# A nanobody against a YdhG-like protein from Acholeplasma

The surface this nanobody covers is mostly helical, with a few loop residues at its edges. Acidic and basic side chains lie close together there, interspersed with hydrophobic ones. It belongs to our target, a YdhG-like domain-containing protein from Acholeplasma, whose sequence here may represent a single domain. Nothing has been assayed: every structure and every effect on binding is a model's prediction.

Target sequence: MQTSQSETKLINRVSKYKEPFRSIGLKLHETIMKTRPELQPSSMYGMPAYRDPNTKKLVCFFRHDEYVTFGLLEDAVFEFDDQNQMIPTSWFIKVFNDTVKKNIVSILEKHIQK

Starting nanobody: QVQLQESGGGLVQAGGSLRLSCKASGIISRFDYMTWYRQAPGKERELVALIRSNGRLVTVDSVKGRFTISRDNVQNTVYLEMNNLKPEDTAVYYCNAWDSDRGADYWGQGTQVTVSS

The two are predicted to dock like this:
């Protein structure tokens, strides 16, 4: 399955969202693909999701309900230590501004292997 | 501050063609993506087509095969080529650009497309 075909399906799904979820979803998708261009756009139970091409596992996703939720999946990279026995893995996005973009980039760089 | 200006709308008979243009006052290659939306009376604005900075493009299913988005980075213009127009394509068409570096959406004022049966 070619990357452009699966990305087209993802964008078509997001295009049917009501605002503000459509705009947030498009910006989130663009941020994910710019930060980790090797990820393969995919779907998880109808939600936009992203597959690590090496492990073939889904590593992050987003969905919408009251907010857009961005989430990490268990096949992403997690490092626990004595000071950090609980790691946050999902976030609500109310407005996609520069601070949110930078936070998403930081999360992706930390938890999604190049 | 980037300004977007749509043009090329008008009245056309069903089956006809139009080409919309969206001219930017700035360099469009820096935008993450540019998008055409449309809004019919009494309906929510809907996405029609999108072109990403890397040149990849998406056309939504309802206009696939009839509409084509393209861009000219030298003239800083994005186009929407609309063929085999139908009365349900009647709407105000808007151009949008997303600039993630500035955290900003830019919107045009819209251009009316009216397709008569």
């Amino acid at each position: 399955m070619q990357t452009s075909q699966s990305e087209t399906k993802l964008i078509n799904r997001v295009s049917k969202y009501k605002e503000p979820f459509r705009s947030i979803g498009l910006k989130l998708h663009e941020t994910i693909m710019k930060t980790r261009p090797e990820l393969q756009p995919s779907s998880m139970y109808g939600m936009p999701a992203y597959r690590d091409p090496n492990t073939k596992k889904l590593v992050c996703f987003f969905r919408h309900d009251e907010y857009v939720t961005f989430g990490l999946l268990e096949d992403a990279v997690f490092e626990f230590d004595d000071q950090n026995q609980m790691i946050p893995t999902s976030w609500f996005i109310k407005v996609f501004n520069d601070t949110v973009k930078k936070n998403i980039v930081s999360i992706l760089e930390k938890h999604i292997q190049k | 501050q980037v300004q977007l200006q749509e043009s090329g709308g008008g009245l056309v008979q069903a089956g006809g063609s139009l080409r919309l243009s969206c001219k930017a006052s700035g360099i469009i290659s820096r935008f993450d993506y540019m998008t055409w939306y449309r809004q019919a009376p009494g309906k929510e604005r809907e996405l029609v087509a999108l072109i990403r900075s890397n040149g990849r493009l998406v056309t939504v299913d309802s206009v696939k095969g009839r509409f084509t988005i393209s861009r000219d980075n030298v003239q800083n213009t994005v186009y929407l080529e609309m063929n085999n127009l139908k009365p349900e394509d009647t709407a105000v068409y808007y151009c949008n650009a997303w600039d993630s570096d500035r955290g900003a959406d830019y919107w045009g004022q819209g251009t009316q497309v009216t397709v008569s049966s």

Numbering runs sequentially along each chain, without an antibody scheme. The nanobody, our binder, meets the target through its framework and all three binding loops, CDR1 to CDR3. Each variant is built from the best design so far and compared with it.

## Arginine 56 to proline

Problem: Is the arginine 56 to proline variant a stronger predicted binder than the starting design, or a weaker one?

Solution: A much weaker one. In CDR2, Arg56 forms a salt bridge with the target's Glu7. Proline rests against the target's Thr3 but cannot pair with an acid. A second bridge, from binder Asp101 to target Lys101, also disappears.

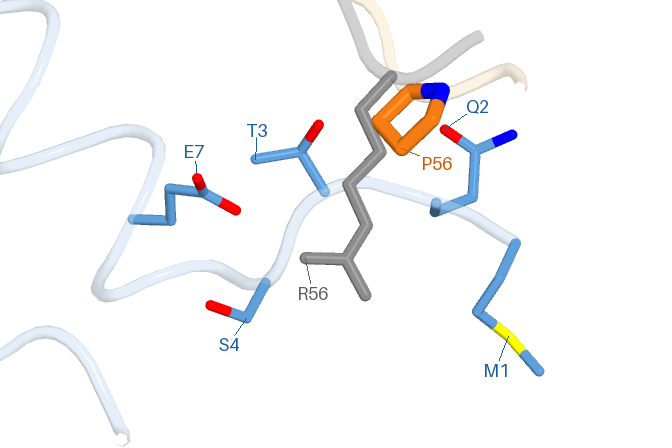
Arginine 56 to proline near the target's Thr3 and Glu7, with the old side chain gray, the new one orange and target residues blue. Throughout, dashed lines are the polar contacts of just the one model drawn; only those that persist from model to model count as bonds in the text.

## Leucine 50 to lysine, valine 58 to alanine, serine 100 to arginine

Problem: Suppose we combine leucine 50 to lysine, valine 58 to alanine and serine 100 to arginine. Is that an upgrade?

Solution: No, a large predicted downgrade, with no reliable docking. In CDR2, Leu50 grazes the target's Leu26 and Val58 packs against its Thr8 and Ile11; Ser100 in CDR3 brushes its Asp98 and Lys101. Lost packing or misplaced positive charge could be responsible, but we cannot single out one replacement.

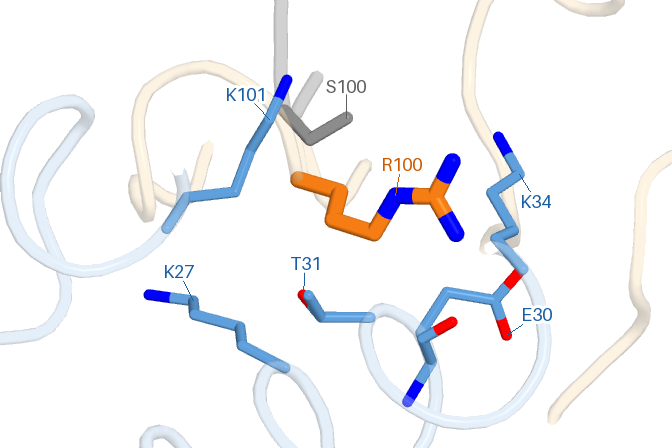
Serine 100 to arginine, laid onto the earlier pose near the target's Lys27, Lys34 and Lys101.

## Arginine 56 to tyrosine

Problem: If we change arginine 56 to tyrosine, does binding suffer?

Solution: Yes, it is predicted to suffer badly. Tyrosine lies against the target's Thr3 and Thr8 and hydrogen-bonds to Thr8, apparently poor compensation for the Glu7 bridge. Binder Asp32 and Val58 also lose their packing on target Glu30 and Thr8 respectively, and binder Asp101 loses its bridge.

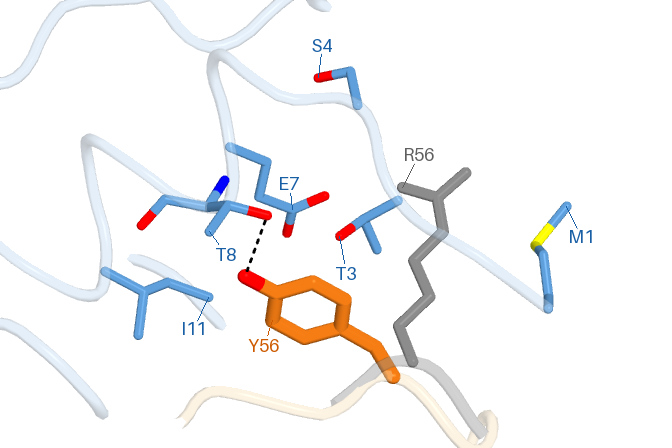
Arginine 56 to tyrosine beside the target's Thr3, Glu7 and Thr8.

## Serine 100 to aspartate

Problem: Does serine 100 to aspartate do anything to binding at all?

Solution: Yes, it greatly weakens predicted binding. Where serine scarcely reaches the target, aspartate bridges its Lys34 and Lys101, also packing against Lys101 and making a backbone hydrogen bond with it. The neighbouring binder Asp101 loses its own bridge to that lysine, but the contacts do not explain so large a decline.

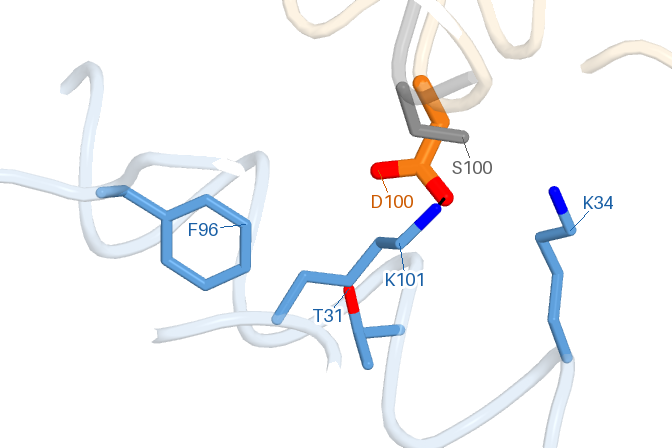
Serine 100 to aspartate near the target's Lys34 and Lys101.

## Arginine 56 to glutamine

Problem: Which better describes the arginine 56 to glutamine variant, a stronger binder or a weaker one?

Solution: A weaker one, by prediction. Glutamine leaves the target's Glu7 and only skims Thr8 and Ile11, so polarity alone seems insufficient. Binder Val58 also loses its packing on target Thr8, binder Asp61 its backbone hydrogen bond to target Asn12, and binder Asp101 its bridge.

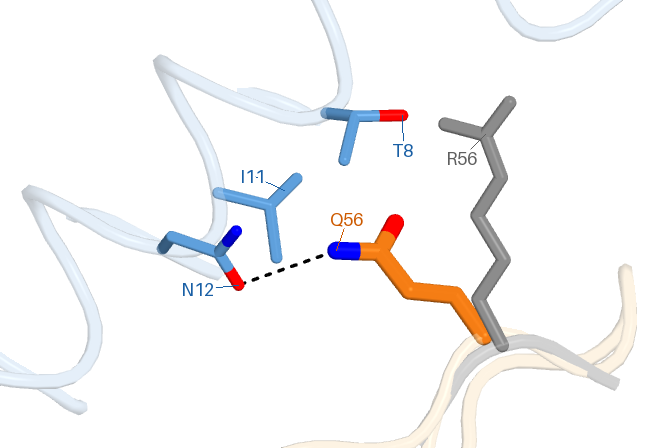
Arginine 56 to glutamine near the target's Thr8, Ile11 and Asn12, with the old binder laid onto the new pose.

## Serine 53 to aspartate

Problem: Suppose we swap serine 53 to aspartate. Is that an upgrade for binding?

Solution: Yes, a predicted upgrade. This CDR2 serine hardly meets the target's Glu30. Aspartate comes close to that like charge but also forms a salt bridge with the target's Lys34, which presumably outweighs the repulsion. Binder Ser100 now packs against target Lys101 too. We carry Asp53 forward.

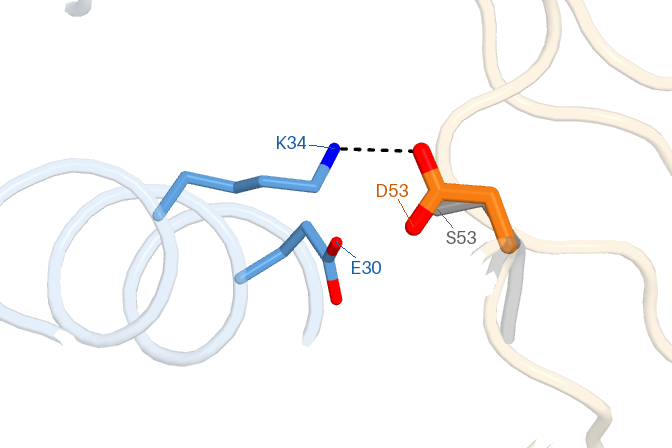
Serine 53 to aspartate beside the target's Glu30 and Lys34.

## Arginine 56 to asparagine

Problem: If we change arginine 56 to asparagine, does binding suffer?

Solution: No, it is expected to hold steady. Arg56, now also resting on the target's Ser4, bridges Glu7; asparagine hydrogen-bonds to that same glutamate. Binder Leu47 loses its packing on target Leu26. A polar link to Glu7 may matter more than charge, although this variant also has Asp53, unlike the earlier ones at this position. Arg56 stays.

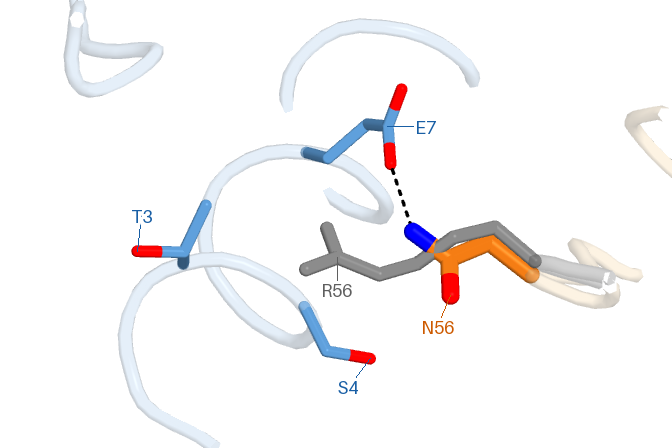
Arginine 56 to asparagine near the target's Ser4 and Glu7.

## Aspartate 105 to tyrosine

Problem: Does aspartate 105 to tyrosine have any effect on binding?

Solution: Yes, it sharply weakens modelled binding. Asp105 in CDR3 forms a salt bridge with the target's Lys27, and with tyrosine the nanobody finds no dependable position. Either the missing charge or the bulky ring could be at fault.

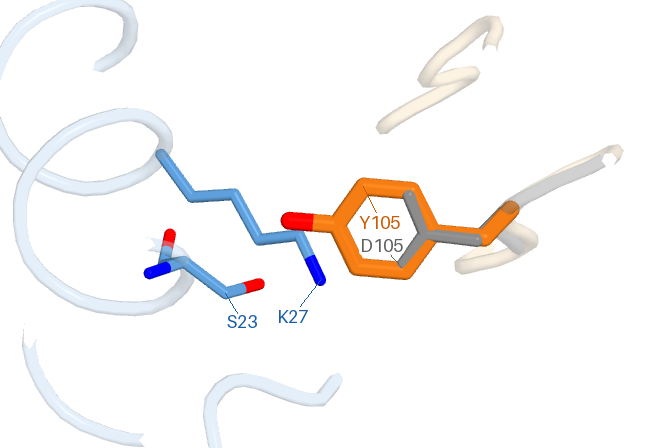
Aspartate 105 to tyrosine, laid onto the earlier pose near the target's Ser23 and Lys27.

## Aspartate 105 to asparagine

Problem: Is the aspartate 105 to asparagine variant stronger or weaker than the best design so far?

Solution: Far weaker in the prediction, again without a settled pose. Asparagine is almost the same size as aspartate but neutral. Together with the tyrosine result, this suggests that the target's Lys27 needs a negative partner.

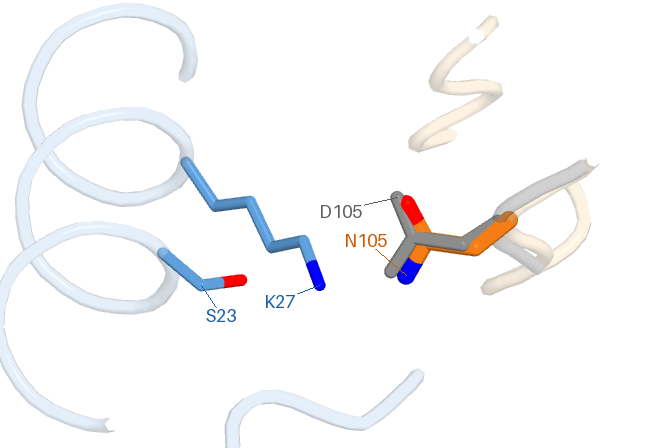
Aspartate 105 to asparagine, laid onto the earlier pose near the target's Ser23 and Lys27.

## Aspartate 32 to arginine

Problem: Suppose we try aspartate 32 to arginine. Is that an upgrade?

Solution: No, a steep predicted downgrade. Asp32 in CDR1 presses against the target's like-charged Glu30 while bridging its Lys34. Arginine might suit the glutamate, but it would repel the lysine, and no trustworthy complex emerges. Pairing with Lys34 seems the more valuable option here.

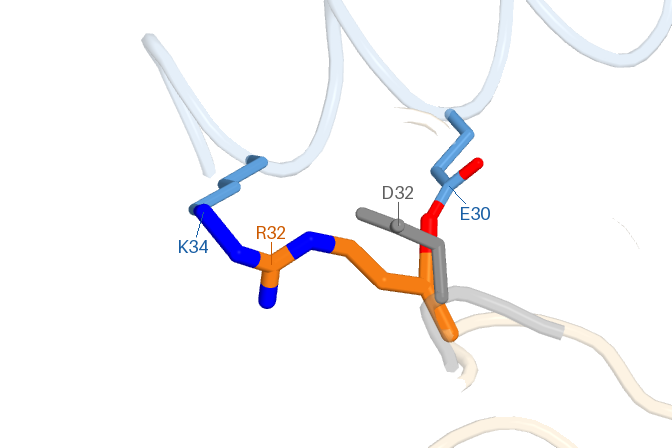
Aspartate 32 to arginine beside the target's Glu30 and Lys34.

## Arginine 52 to isoleucine

Problem: If we change arginine 52 to isoleucine, does binding suffer?

Solution: No, predicted binding stays about level. Arg52 in CDR2 bridges the target's Glu7 and Glu30, whereas isoleucine only grazes those acids and Ile11. Binder Arg56 picks up a bridge to Glu30, which may cover the loss. The replacement is not adopted on this result.

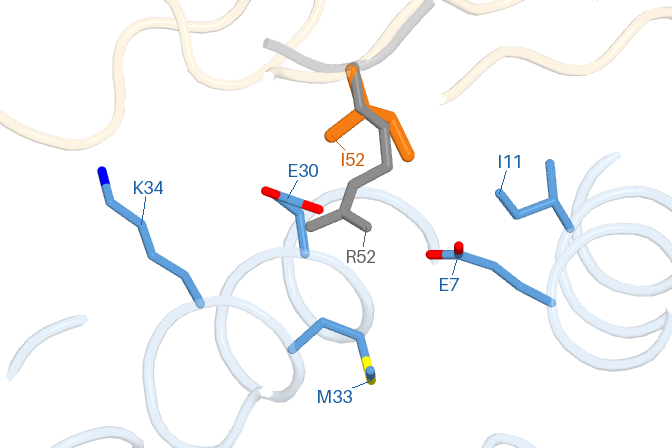
Arginine 52 to isoleucine among the target's Glu7, Ile11 and Glu30.

## Tryptophan 98 to tyrosine

Problem: Does tryptophan 98 to tyrosine do anything to binding?

Solution: Not really; it is computed to be neutral. Trp98 in CDR3 lies against the target's Lys27 and Phe96. The smaller ring keeps only Lys27, and binder Ser100 loses its packing on target Lys101. An aromatic ring along Lys27 appears sufficient. Trp98 remains.

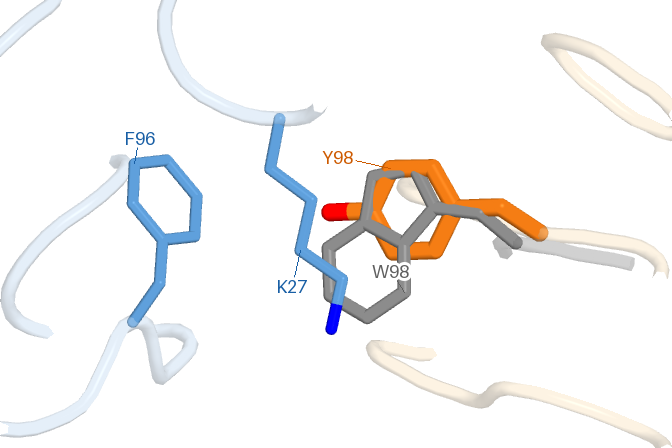
Tryptophan 98 to tyrosine near the target's Lys27 and Phe96.

## Tyrosine 33 to asparagine

Problem: Which describes the tyrosine 33 to asparagine variant, a stronger binder or a weaker one?

Solution: A far weaker predicted binder, with no convincing placement. Tyr33 in CDR1 packs against the target's Leu26 and Glu30. Short, polar asparagine probably cannot supply the nonpolar surface this spot needs.

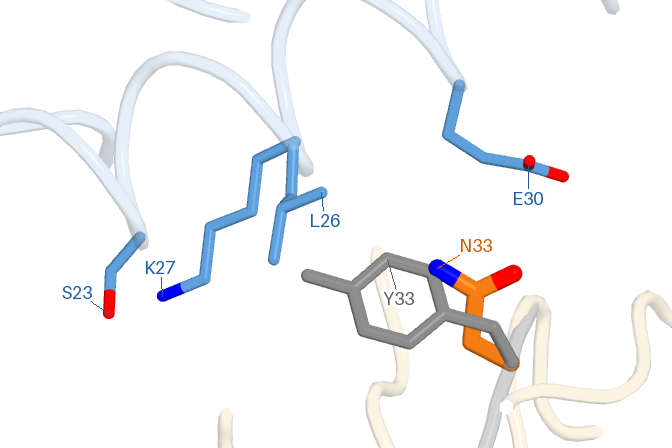
Tyrosine 33 to asparagine near the target's Leu26, Lys27 and Glu30.

## Leucine 57 to proline

Problem: Suppose we introduce leucine 57 to proline. Is that an upgrade?

Solution: Yes, the prediction improves. Leu57 in CDR2 just brushes the target's Thr8, proline makes no consistent contact, and a bridge from binder Glu44 to target Lys18 is lost. The contacts do not explain the gain; proline may stiffen the loop in a useful shape. Pro57 joins Asp53 in the best design so far.

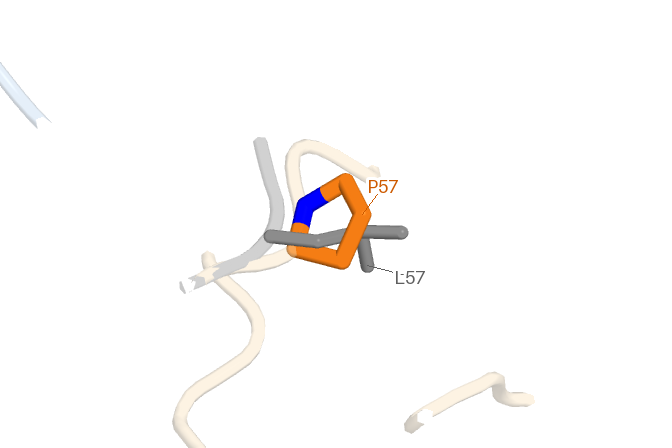
Leucine 57 to proline, with no target residue close enough to be drawn.

## Arginine 52 to phenylalanine

Problem: If we change arginine 52 to phenylalanine, does binding suffer?

Solution: Yes, severely, according to the prediction. The bridges to the target's Glu7 and Glu30 vanish, the nanobody docks differently, and the ring only skims target Lys27 and Glu30. Since isoleucine is tolerated, the ring's size or shape is a likelier cause than lost charge.

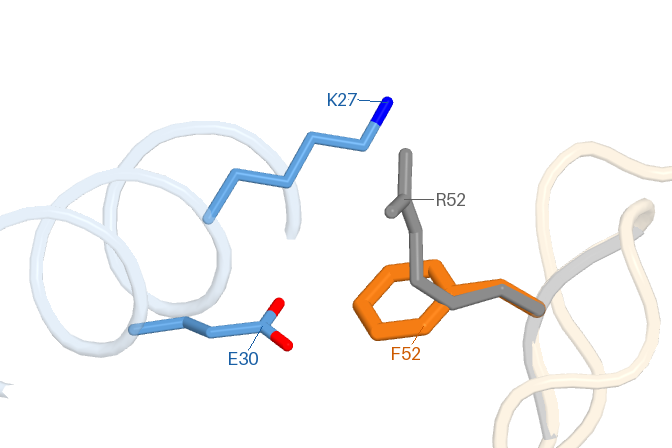
Arginine 52 to phenylalanine near the target's Lys27 and Glu30, with the old binder laid onto the new pose.

## Serine 100 to phenylalanine

Problem: Does serine 100 to phenylalanine make any difference to binding?

Solution: Yes, predicted binding falls a long way. Serine packs against the target's Lys101; phenylalanine adds Thr31, Lys34 and a backbone hydrogen bond with Lys101. However, binder Leu50 and Arg56 lose their packing on target Leu26 and Ser4 respectively, and binder Asp101 loses its bridge. As with aspartate, a larger side chain may unsettle its surroundings.

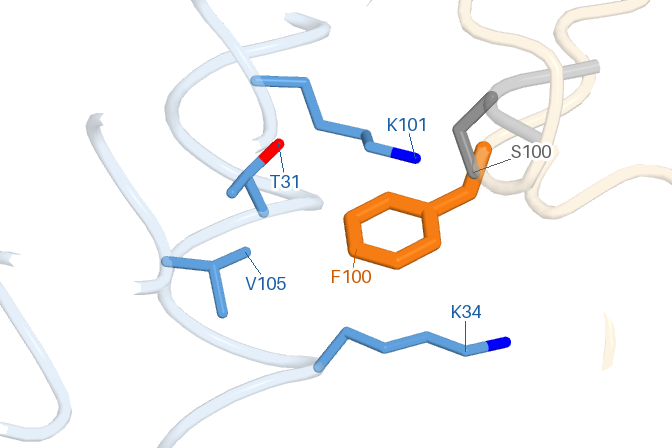
Serine 100 to phenylalanine near the target's Thr31, Lys34 and Lys101.

## Arginine 52 to glutamate

Problem: Is the arginine 52 to glutamate variant a stronger binder or a weaker one?

Solution: Much weaker, as modelled, and its docking is uncertain. The replacement puts an acid where arginine bridges the target's Glu7 and Glu30. Repulsion from both is the likely reason: removing this charge can be tolerated, but reversing it apparently cannot.

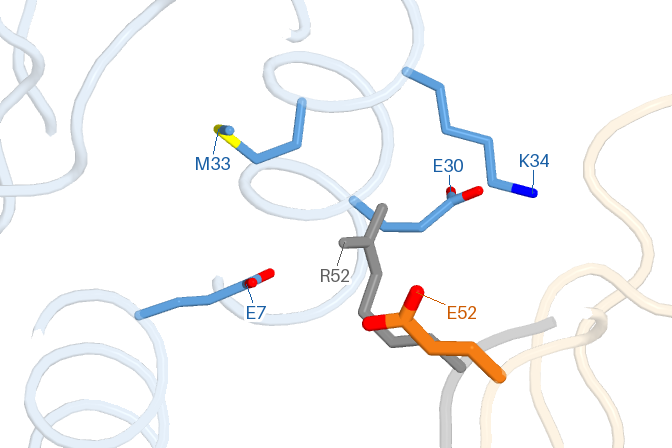
Arginine 52 to glutamate near the target's Glu7 and Glu30.

## Tyrosine 33 to leucine, arginine 52 to isoleucine, aspartate 101 to glutamate

Problem: Suppose we combine tyrosine 33 to leucine, arginine 52 to isoleucine and aspartate 101 to glutamate. Is that an upgrade?

Solution: Yes, a predicted upgrade. Leu33 keeps tyrosine's packing on the target's Leu26 and Glu30 and adds Lys27. Ile52 trades its salt bridges for packing on target Ile11 and Glu30. Glu101 in CDR3 gives up the bridge to target Lys101, only grazing it and Asp98.

Nearby, binder Asp53 loses its bridge to target Lys34 but packs against Glu30. Binder Arg56 shifts from target Ser4 to Thr3, with which binder Pro57 gains a backbone hydrogen bond, while binder Leu50 stops packing on target Leu26. Closer nonpolar fit may explain the gain, but no single replacement can take the credit. All three are kept.

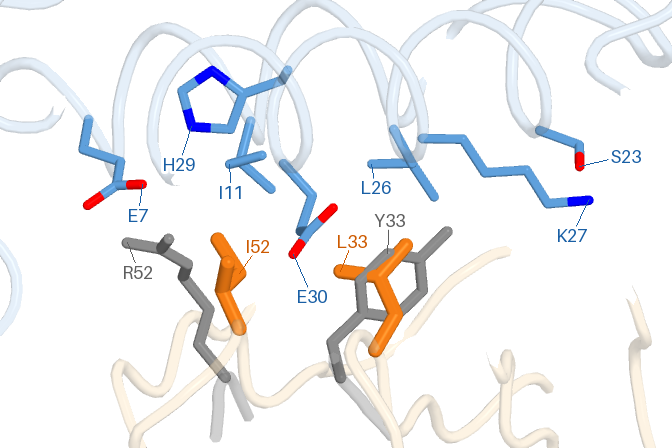
Tyrosine 33 to leucine and arginine 52 to isoleucine near the target's Ile11, Leu26, Lys27 and Glu30.

## Valine 58 to glutamate

Problem: If we change valine 58 to glutamate, does binding suffer?

Solution: Yes, heavily in the prediction, which yields no reliable pose. Val58 sits against the target's Thr8 and Ile11, where burying a charge is probably costly. The earlier variant containing Ala58 is consistent with a need for this packing, though its other replacements cloud the comparison.

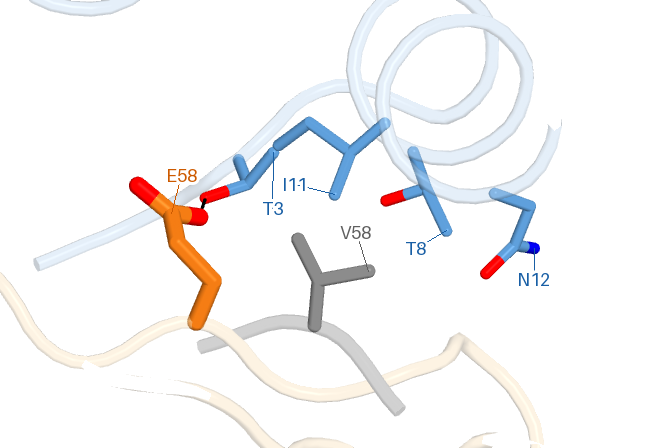
Valine 58 to glutamate near the target's Thr8 and Ile11.

## What this target wants from a binder

The best design overall carries Leu33, Ile52, Asp53, Pro57 and Glu101. It is predicted to bind far better than the starting nanobody, with a confidently modelled interface.

Final nanobody: QVQLQESGGGLVQAGGSLRLSCKASGIISRFDLMTWYRQAPGKERELVALIIDNGRPVTVDSVKGRFTISRDNVQNTVYLEMNNLKPEDTAVYYCNAWDSERGADYWGQGTQVTVSS

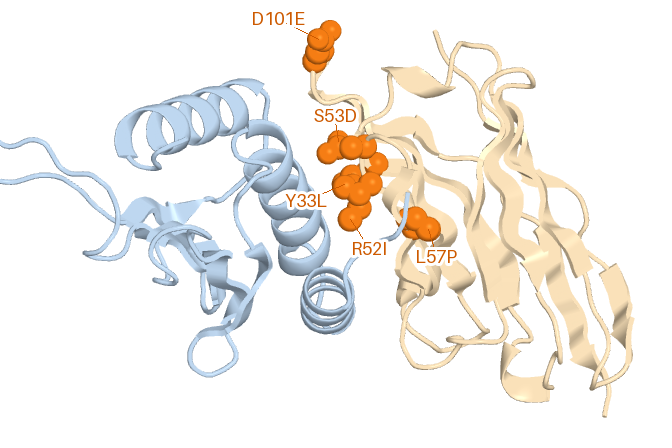
The final complex, with the target pale blue, the binder pale orange and side chains that differ from the start as orange spheres.

The predictions favor acids at binder positions 32 and 105, facing the target's Lys34 and Lys27. They also favor Asp53, although its own bridge does not persist. Binder position 56 does best with a polar link to target Glu7, through arginine or asparagine.

Alongside these, they favor nonpolar packing: leucine or tyrosine at binder position 33 against target Leu26, valine at 58 against Thr8 and Ile11, and an aromatic ring at 98 along Lys27. Position 52 accepts arginine or isoleucine, proline helps at 57, and serine fares best at 100. The binder's framework contributes too, with Tyr37, Arg45 and Leu47 meeting target Arg22, Glu44 pairing with Lys18, and Asp61 meeting Asn12, though none of these positions was varied.

The predictions disfavor neutralizing binder Asp105, reversing the charge at 32 or 52, placing phenylalanine at 52, making 33 small and polar, charging 58, or enlarging 100. New contacts at one position can cost others nearby, so judge each replacement by the whole interface.